The target was a bacterial MoaD/ThiS family protein.

Target sequence: MMRLTIKLFGPQAAAAACDTVEVELDDDKATCRDLRLALAQACPAVAQTLDASRFAVNCELVDEDHPVEARDEIALIGMVSGG

Starting minibinder sequence: SAQERALRRIELLIRILFRTLRRIGSPERRRELVVAAGNLYRGIVELIRDSGSEEVAREAARMVRRQ

In silico complex, binder last:
């Protein structure tokens, strides 16, 4: 098991009332797809915008298949155009 | 401190923004990357504004110039 911290910004941080969410994942072959599911369970407040968001791993926007590791710096970036 | 926390969050978004901007030159996924860049820029501006600090704003500008 590994513990990851996901940094939230903008409307998602506001909806969650926090800047970070911690999740736990099985550390064998975990991907951003797994991270997305864990985040939805840990923080229902962001669930409505989660499908329209991408993870940045170590400062790079990545796809769902991208692996995640315990030392990664992870941010959730909203992809919905708001204006 | 609150300023240090704000600057760390701003720096992260700036780094993500500039890596994203370098990828927009490629036609692959360009529209998605443009939307992401706009959201990242807006996030940076909001964090600076919410800090209420000219010092944070000046340091953020220095971070941008270093990219």
């Amino acid at each position: 098991m590994m513990r990851l911290t996901i940094k939230l910004f903008g409307p998602q941080a506001a909806a969650a009332a926090c800047d970070t969410v911690e999740v736990e994942l099985d550390d064998d072959k975990a991907t951003c797809r797994d991270l997305r599911l864990a985040l939805a369970q840990a923080c229902p407040a962001v669930a409505q915008t989660l499908d329209a968001s991408r993870f940045a791993v170590n400062c790079e926007l990545v796809d769902e298949d991208h692996p995640v590791e315990a030392r990664d710096e992870i941010a959730l970036i909203g992809m919905v155009s708001g204006g | 401190s609150a300023q240090e926390r704000a600057l760390r969050r701003i720096e992260l978004l700036i780094r993500i923004l500039f890596r994203t901007l370098r990828r927009i030159g490629s036609p692959e996924r360009r529209r998605e990357l443009v939307v992401a860049a706009g959201n990242l820029y807006r996030g940076i501006v909001e964090l600076i504004r919410d800090s209420g600090s000219e010092e944070v704003a000046r340091e953020a500008a220095r971070m941008v110039r270093r990219q």

All structures and outcomes described here were computed, and none was measured in an experiment.

## Design 1: positions 15, 32 and 39

Changing the starting binder from R to Y at position 15, E to L at position 32 and N to F at position 39 made it a far poorer predicted binder. Originally, R15 lay against the target's C59, E32 formed a salt bridge with its R54, and N39 hydrogen-bonded to its backbone at G78 and V80. Leucine and phenylalanine side chains cannot make those polar links, but the variant could not be placed reliably enough to see what went missing.

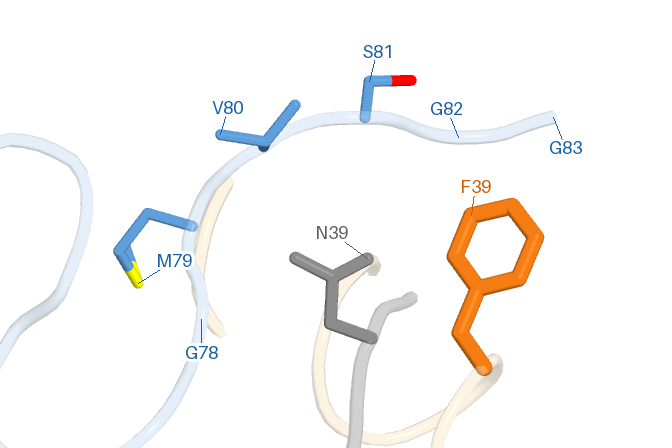
N to F at position 39, overlaid on the earlier pose, with the old side chain gray, the new one orange and target residues G78 to G83 blue. These views use one predicted model apiece and draw its polar contacts as dashes; the description keeps to bonds found in a majority of the models.

## Design 2: position 19

With R to Q at position 19, predicted affinity was about unchanged. The arginine had touched the target's C59 and hydrogen-bonded to its N58 backbone, while glutamine rested against neighboring E60. That hydrogen bond therefore seemed dispensable. The starting binder remained the current lead.

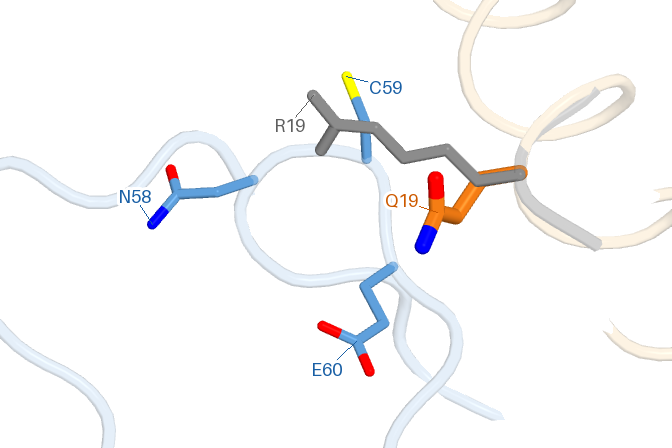
R to Q at position 19, beside target residues N58, C59 and E60.

## Design 3: positions 9, 32 and 39

The combination of R to K at position 9, E to Q at position 32 and N to I at position 39 scored below the current lead. Lysine kept the salt bridge to the target's D19 but lost arginine's hydrogen bond to its L8 backbone. Q32 gave up the salt bridge to target R54, and I39 replaced backbone hydrogen bonds with simple contact at target G78 and M79. Any of these losses could have contributed.

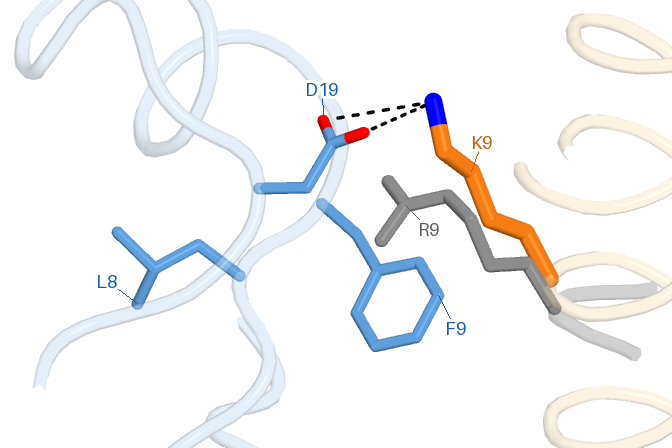
R to K at position 9, with target residues L8, F9 and D19.

## Design 4: position 16

The modelled interaction got much weaker with I to M at position 16. Isoleucine had sat against the target's A56 and C59, and methionine also reached its A75 and I77. Elsewhere, binder R15 gained a salt bridge to target E73, while binder T20 lost touch with target L61. These contacts did not explain so large a drop, though a compact, branched side chain may fit better here.

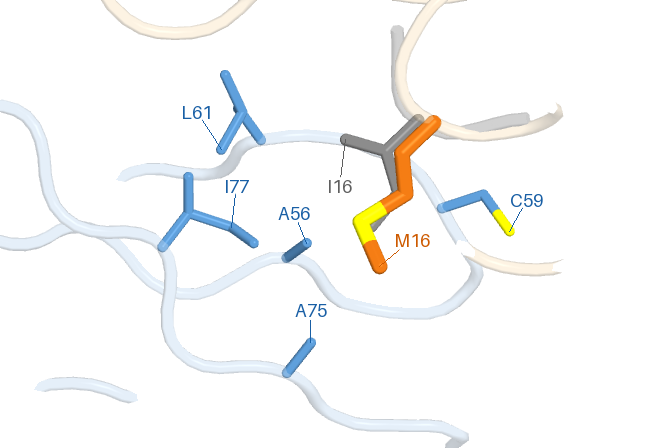
I to M at position 16, among target residues A56, C59, L61, A75 and I77.

## Design 5: position 12

Predicted affinity was lower after L to F at position 12. The ring kept leucine's contacts with the target's F9 and E73 and added K7, C59 and A75. Touching more of the target did not help, perhaps because a rigid ring was harder to accommodate.

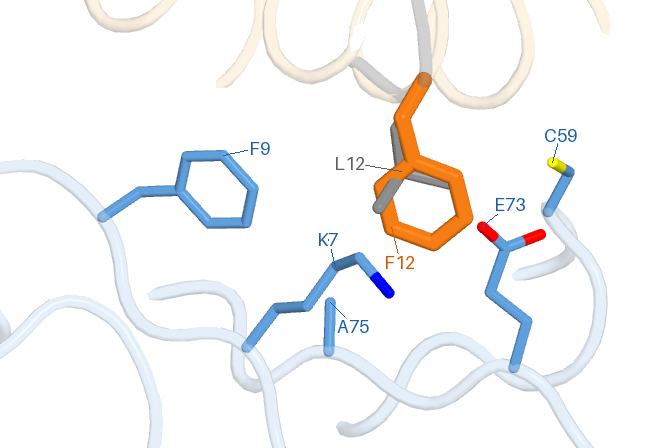
L to F at position 12, with target residues K7, F9, C59, E73 and A75.

## Design 6: positions 9, 12 and 23

This design carried R to S at position 9, L to K at position 12 and R to M at position 23, and scored far below the current lead. No dependable arrangement of the complex emerged. The substitutions removed arginines that had hydrogen-bonded to the target backbone at L8 and L61, and put a charge where leucine had met the target's F9. Their separate effects were unknown.

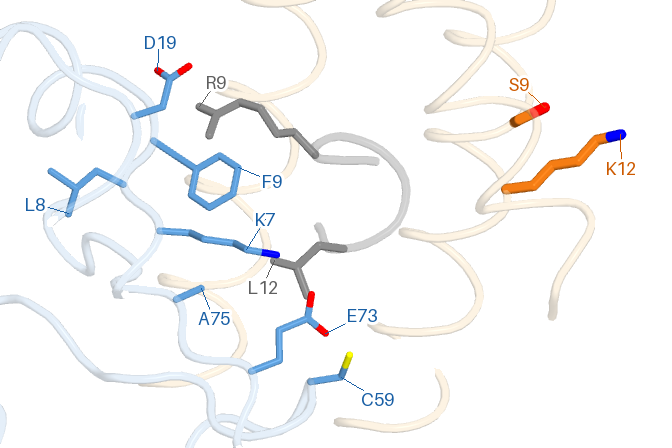
R to S at position 9 and L to K at position 12, overlaid on the earlier pose near target residues F9, D19 and E73.

## Design 7: positions 9, 13 and 16

Together, R to A at position 9, L to F at position 13 and I to A at position 16 gave a far poorer predicted binder, whose position on the target was uncertain. Alanine could neither replace R9's salt bridge to target D19 nor fill I16's space beside target A56 and C59. The larger F13 might also have crowded the target's F9.

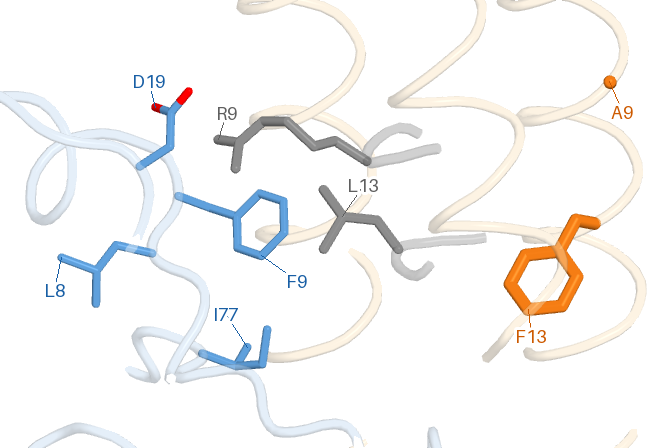
R to A at position 9 and L to F at position 13, overlaid on the earlier pose near target residues L8, F9, D19 and I77.

## Design 8: position 15

On its own, R to Y at position 15 sharply lowered predicted affinity and left no trustworthy pose. This substitution alone could thus account for design 1, which consequently said little about its other two. Arginine's modest contact with the target's C59 did not explain the sensitivity, although its charge or flexibility may have mattered.

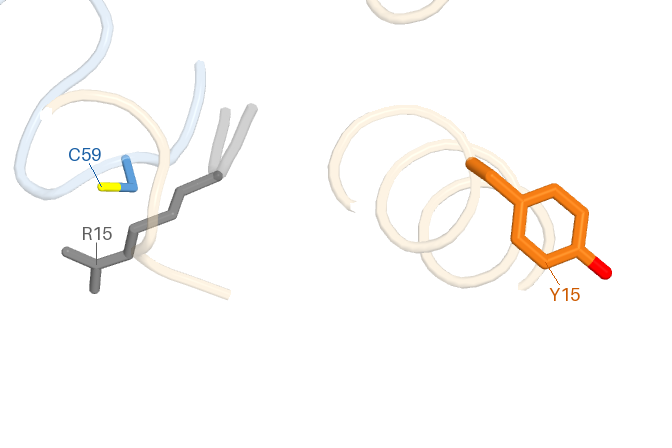
R to Y at position 15, overlaid on the earlier pose beside target residue C59.

## Design 9: position 27

The modelled interaction got stronger with P to G at position 27, and this design became the current lead. Neither residue made lasting contact with the target from this spot in the loop between the binder's helices. Glycine frees a backbone that proline constrains, so it may have let the helices settle more favorably.

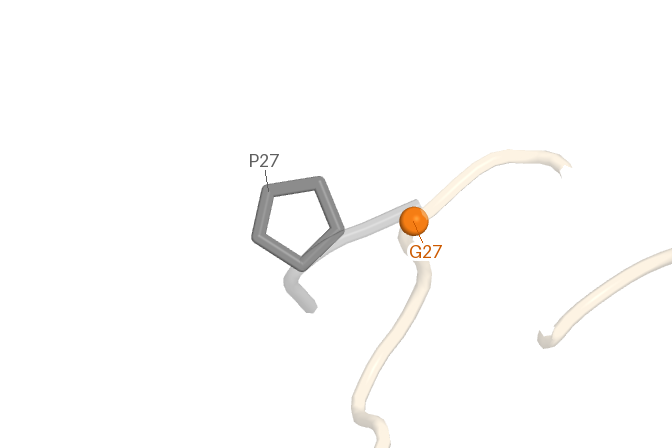
P to G at position 27, with no target residue close enough to draw.

## Design 10: positions 5, 9 and 33

Adding R to K at position 5, R to K at position 9 and L to S at position 33 made predicted affinity much lower. K5 lost the salt bridge to the target's D19, and K9 again kept its own but missed the target's L8 backbone. S33 lost a glancing contact with target L61, and binder E32 and A36 came away from target M79. Preserving the charges was not enough in this combination.

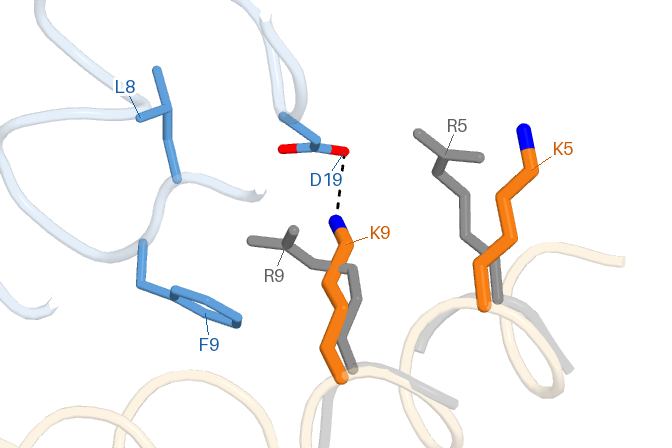
R to K at positions 5 and 9, with target residues L8, F9 and D19.

## Design 11: positions 9, 12 and 46

A design with R to M at position 9, L to Q at position 12 and E to H at position 46 scored far below the current lead. M9 still lay against the target's F9 and D19, but without the salt bridge or backbone hydrogen bond. Q12 left target F9 and E73 to hydrogen-bond with K7, and H46 lost a faint contact with target G10. The new hydrogen bond apparently could not offset the losses.

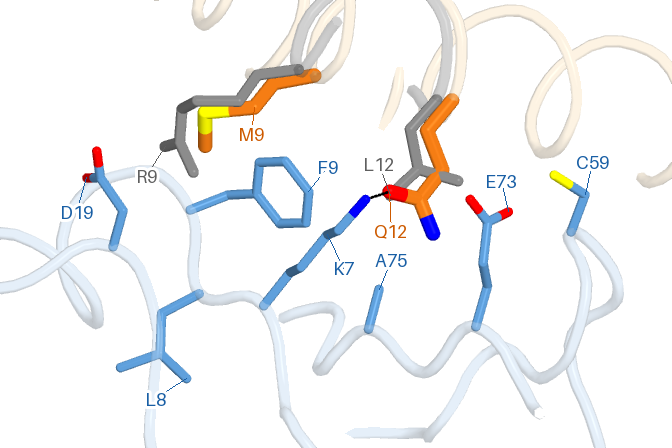
L to Q at position 12 and R to M at position 9, near target residues K7, F9, D19 and E73.

## Design 12: positions 9, 15 and 40

After R to E at position 9, R to K at position 15 and L to F at position 40, the modelled interaction was far weaker. E9 put a negative charge beside the target's negative D19. K15 still touched target C59 but lacked the salt bridge to target E73 that R15 made in the current lead. F40 kept contact with target I77 and added L61. Poorer charge pairing was a plausible cause, though it was not tested separately.

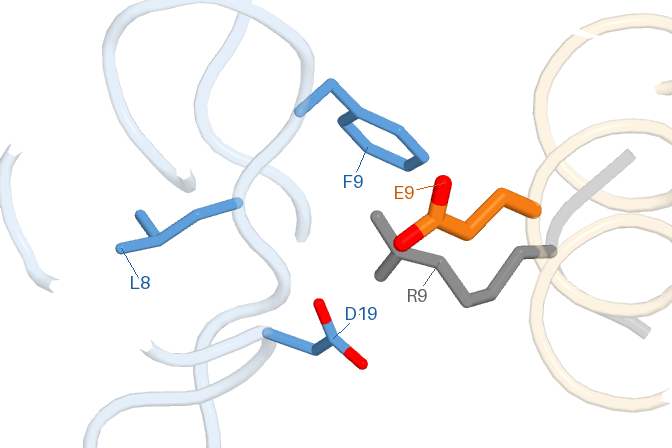
R to E at position 9, with target residues L8, F9 and D19.

## Design 13: position 12

The single substitution L to N at position 12 produced a much poorer predicted binder. Leucine had rested against the target's F9 and E73, whereas polar asparagine only grazed its K7, F9, C59 and A75. Alongside the phenylalanine result, this suggested a need for a nonpolar side chain of moderate size.

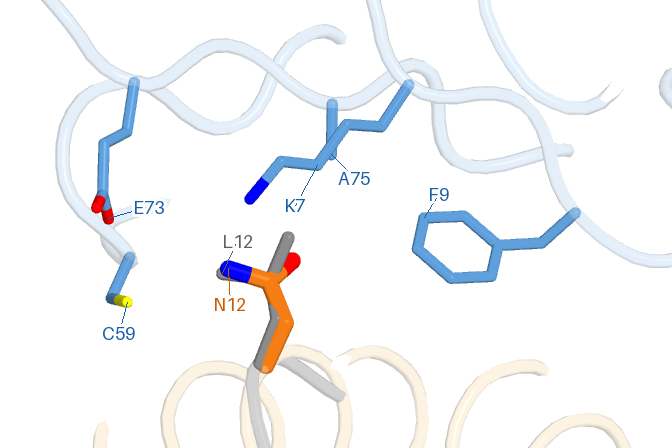
L to N at position 12, with target residues K7, F9, C59, E73 and A75.

## Design 14: positions 11, 39 and 43

Predicted affinity was higher with E to D at position 11, N to S at position 39 and G to L at position 43, so all three passed into the current lead. L43 reached the target's F9, where glycine had offered no side chain. S39 only brushed target G78 to V80, giving up asparagine's hydrogen bonds, and position 11 had no stable contact before or after. Extra nonpolar cover for the target's F9 ring was an appealing explanation, but no design isolated it.

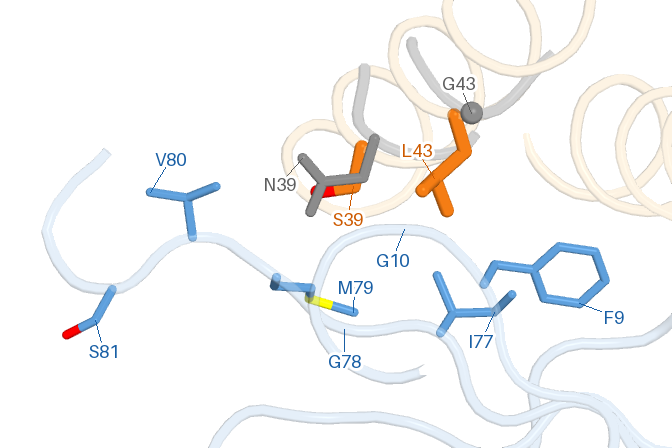
N to S at position 39 and G to L at position 43, near target residues F9, G10 and I77 to S81.

## Design 15: position 2

Changing A to V at position 2 left predicted affinity essentially level. Neither side chain engaged the target consistently from this end of the first helix, and the substitution was not carried forward.

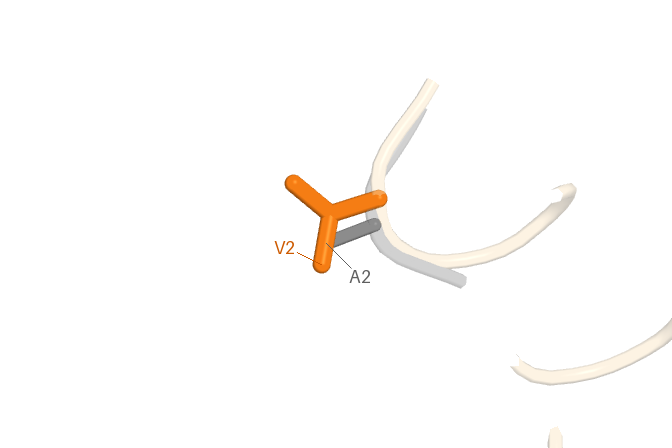
A to V at position 2, with no target residue near enough to show.

## Design 16: positions 13, 16 and 40

With L to V at position 13, I to A at position 16 and L to V at position 40, the modelled interaction got much weaker. V13 still met the target's F9, but A16 kept only target C59, losing A56 and L61, and V40 scarcely reached target I77. Shortening three side chains at once probably left the nonpolar center of the interface underfilled.

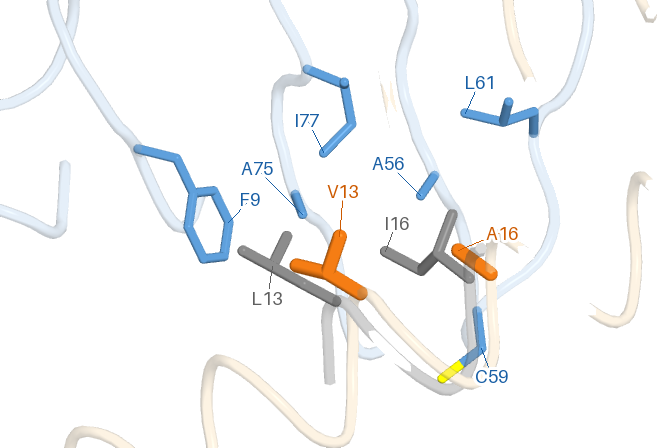
I to A at position 16 and L to V at position 13, near target residues F9, A56, C59 and L61.

## Design 17: positions 5, 30 and 35

Combining R to Y at position 5, R to T at position 30 and V to I at position 35 gave a better predicted binder, and all three were kept. Y5 stayed against the target's D19, with a hydrogen bond replacing the salt bridge. I35 retained valine's contact with target M79 and extended to S81, while loop position 30 still had no lasting contact. A closer fit at position 5 or 35 may have helped, but the three effects could not be separated.

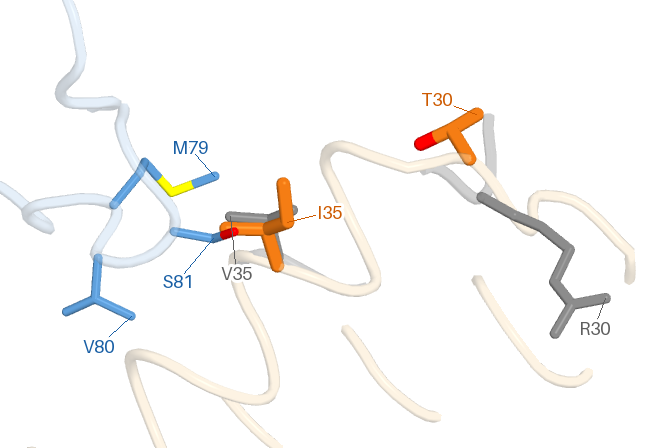
V to I at position 35 and R to T at position 30, with target residues M79, V80 and S81.

## What the target wants from a binder

Design 17 was the best overall, with a confidently modelled interface and far higher predicted affinity than the starting binder. It carried Y5, D11, G27, T30, I35, S39 and L43.

Final sequence: SAQEYALRRIDLLIRILFRTLRRIGSGERTRELVIAAGSLYRLIVELIRDSGSEEVAREAARMVRRQ

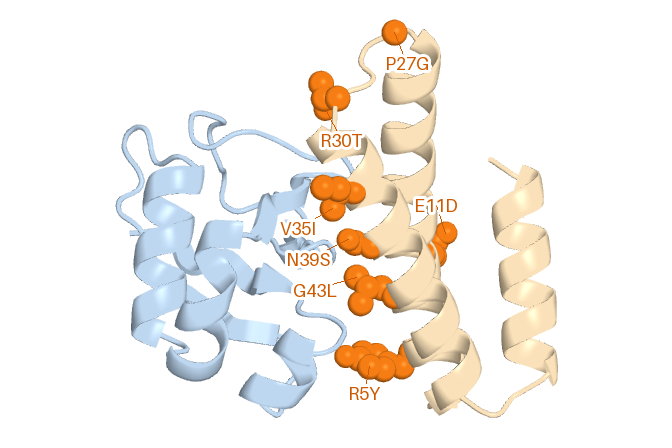
The final complex, with the target pale blue, the binder pale orange and side chains that differ from the start as orange spheres.

The predictions favored a nonpolar center built from well-sized aliphatic side chains. Binder L13, L43 and L47 gathered around the target's F9, I16 met its A56, C59 and L61, L40 covered its I77, and I35 and A36 lay against its M79. Leucine at position 12 and isoleucine at position 16 scored above every alternative tried.

Around that center, they favored specific polar partners. Binder R9 reached both D19 and the L8 backbone of the target, and every design replacing it scored lower, though always with other substitutions present. R15 was strongly preferred to tyrosine. In the final model, binder R19 and R23 paired with target E60, binder E32 paired with target R54, and binder Y5 and S39 hydrogen-bonded to target D19 and the V80 backbone, respectively. In the binder's loop, glycine was preferred to proline at position 27.

The predictions argued against removing R9 or placing a negative charge beside the target's D19, putting a polar or aromatic residue at position 12, using methionine at position 16, and shrinking several central side chains together. They also did not reward extra contacts for their own sake: at positions 12 and 16, side chains that touched more of the target gave poorer predicted binders.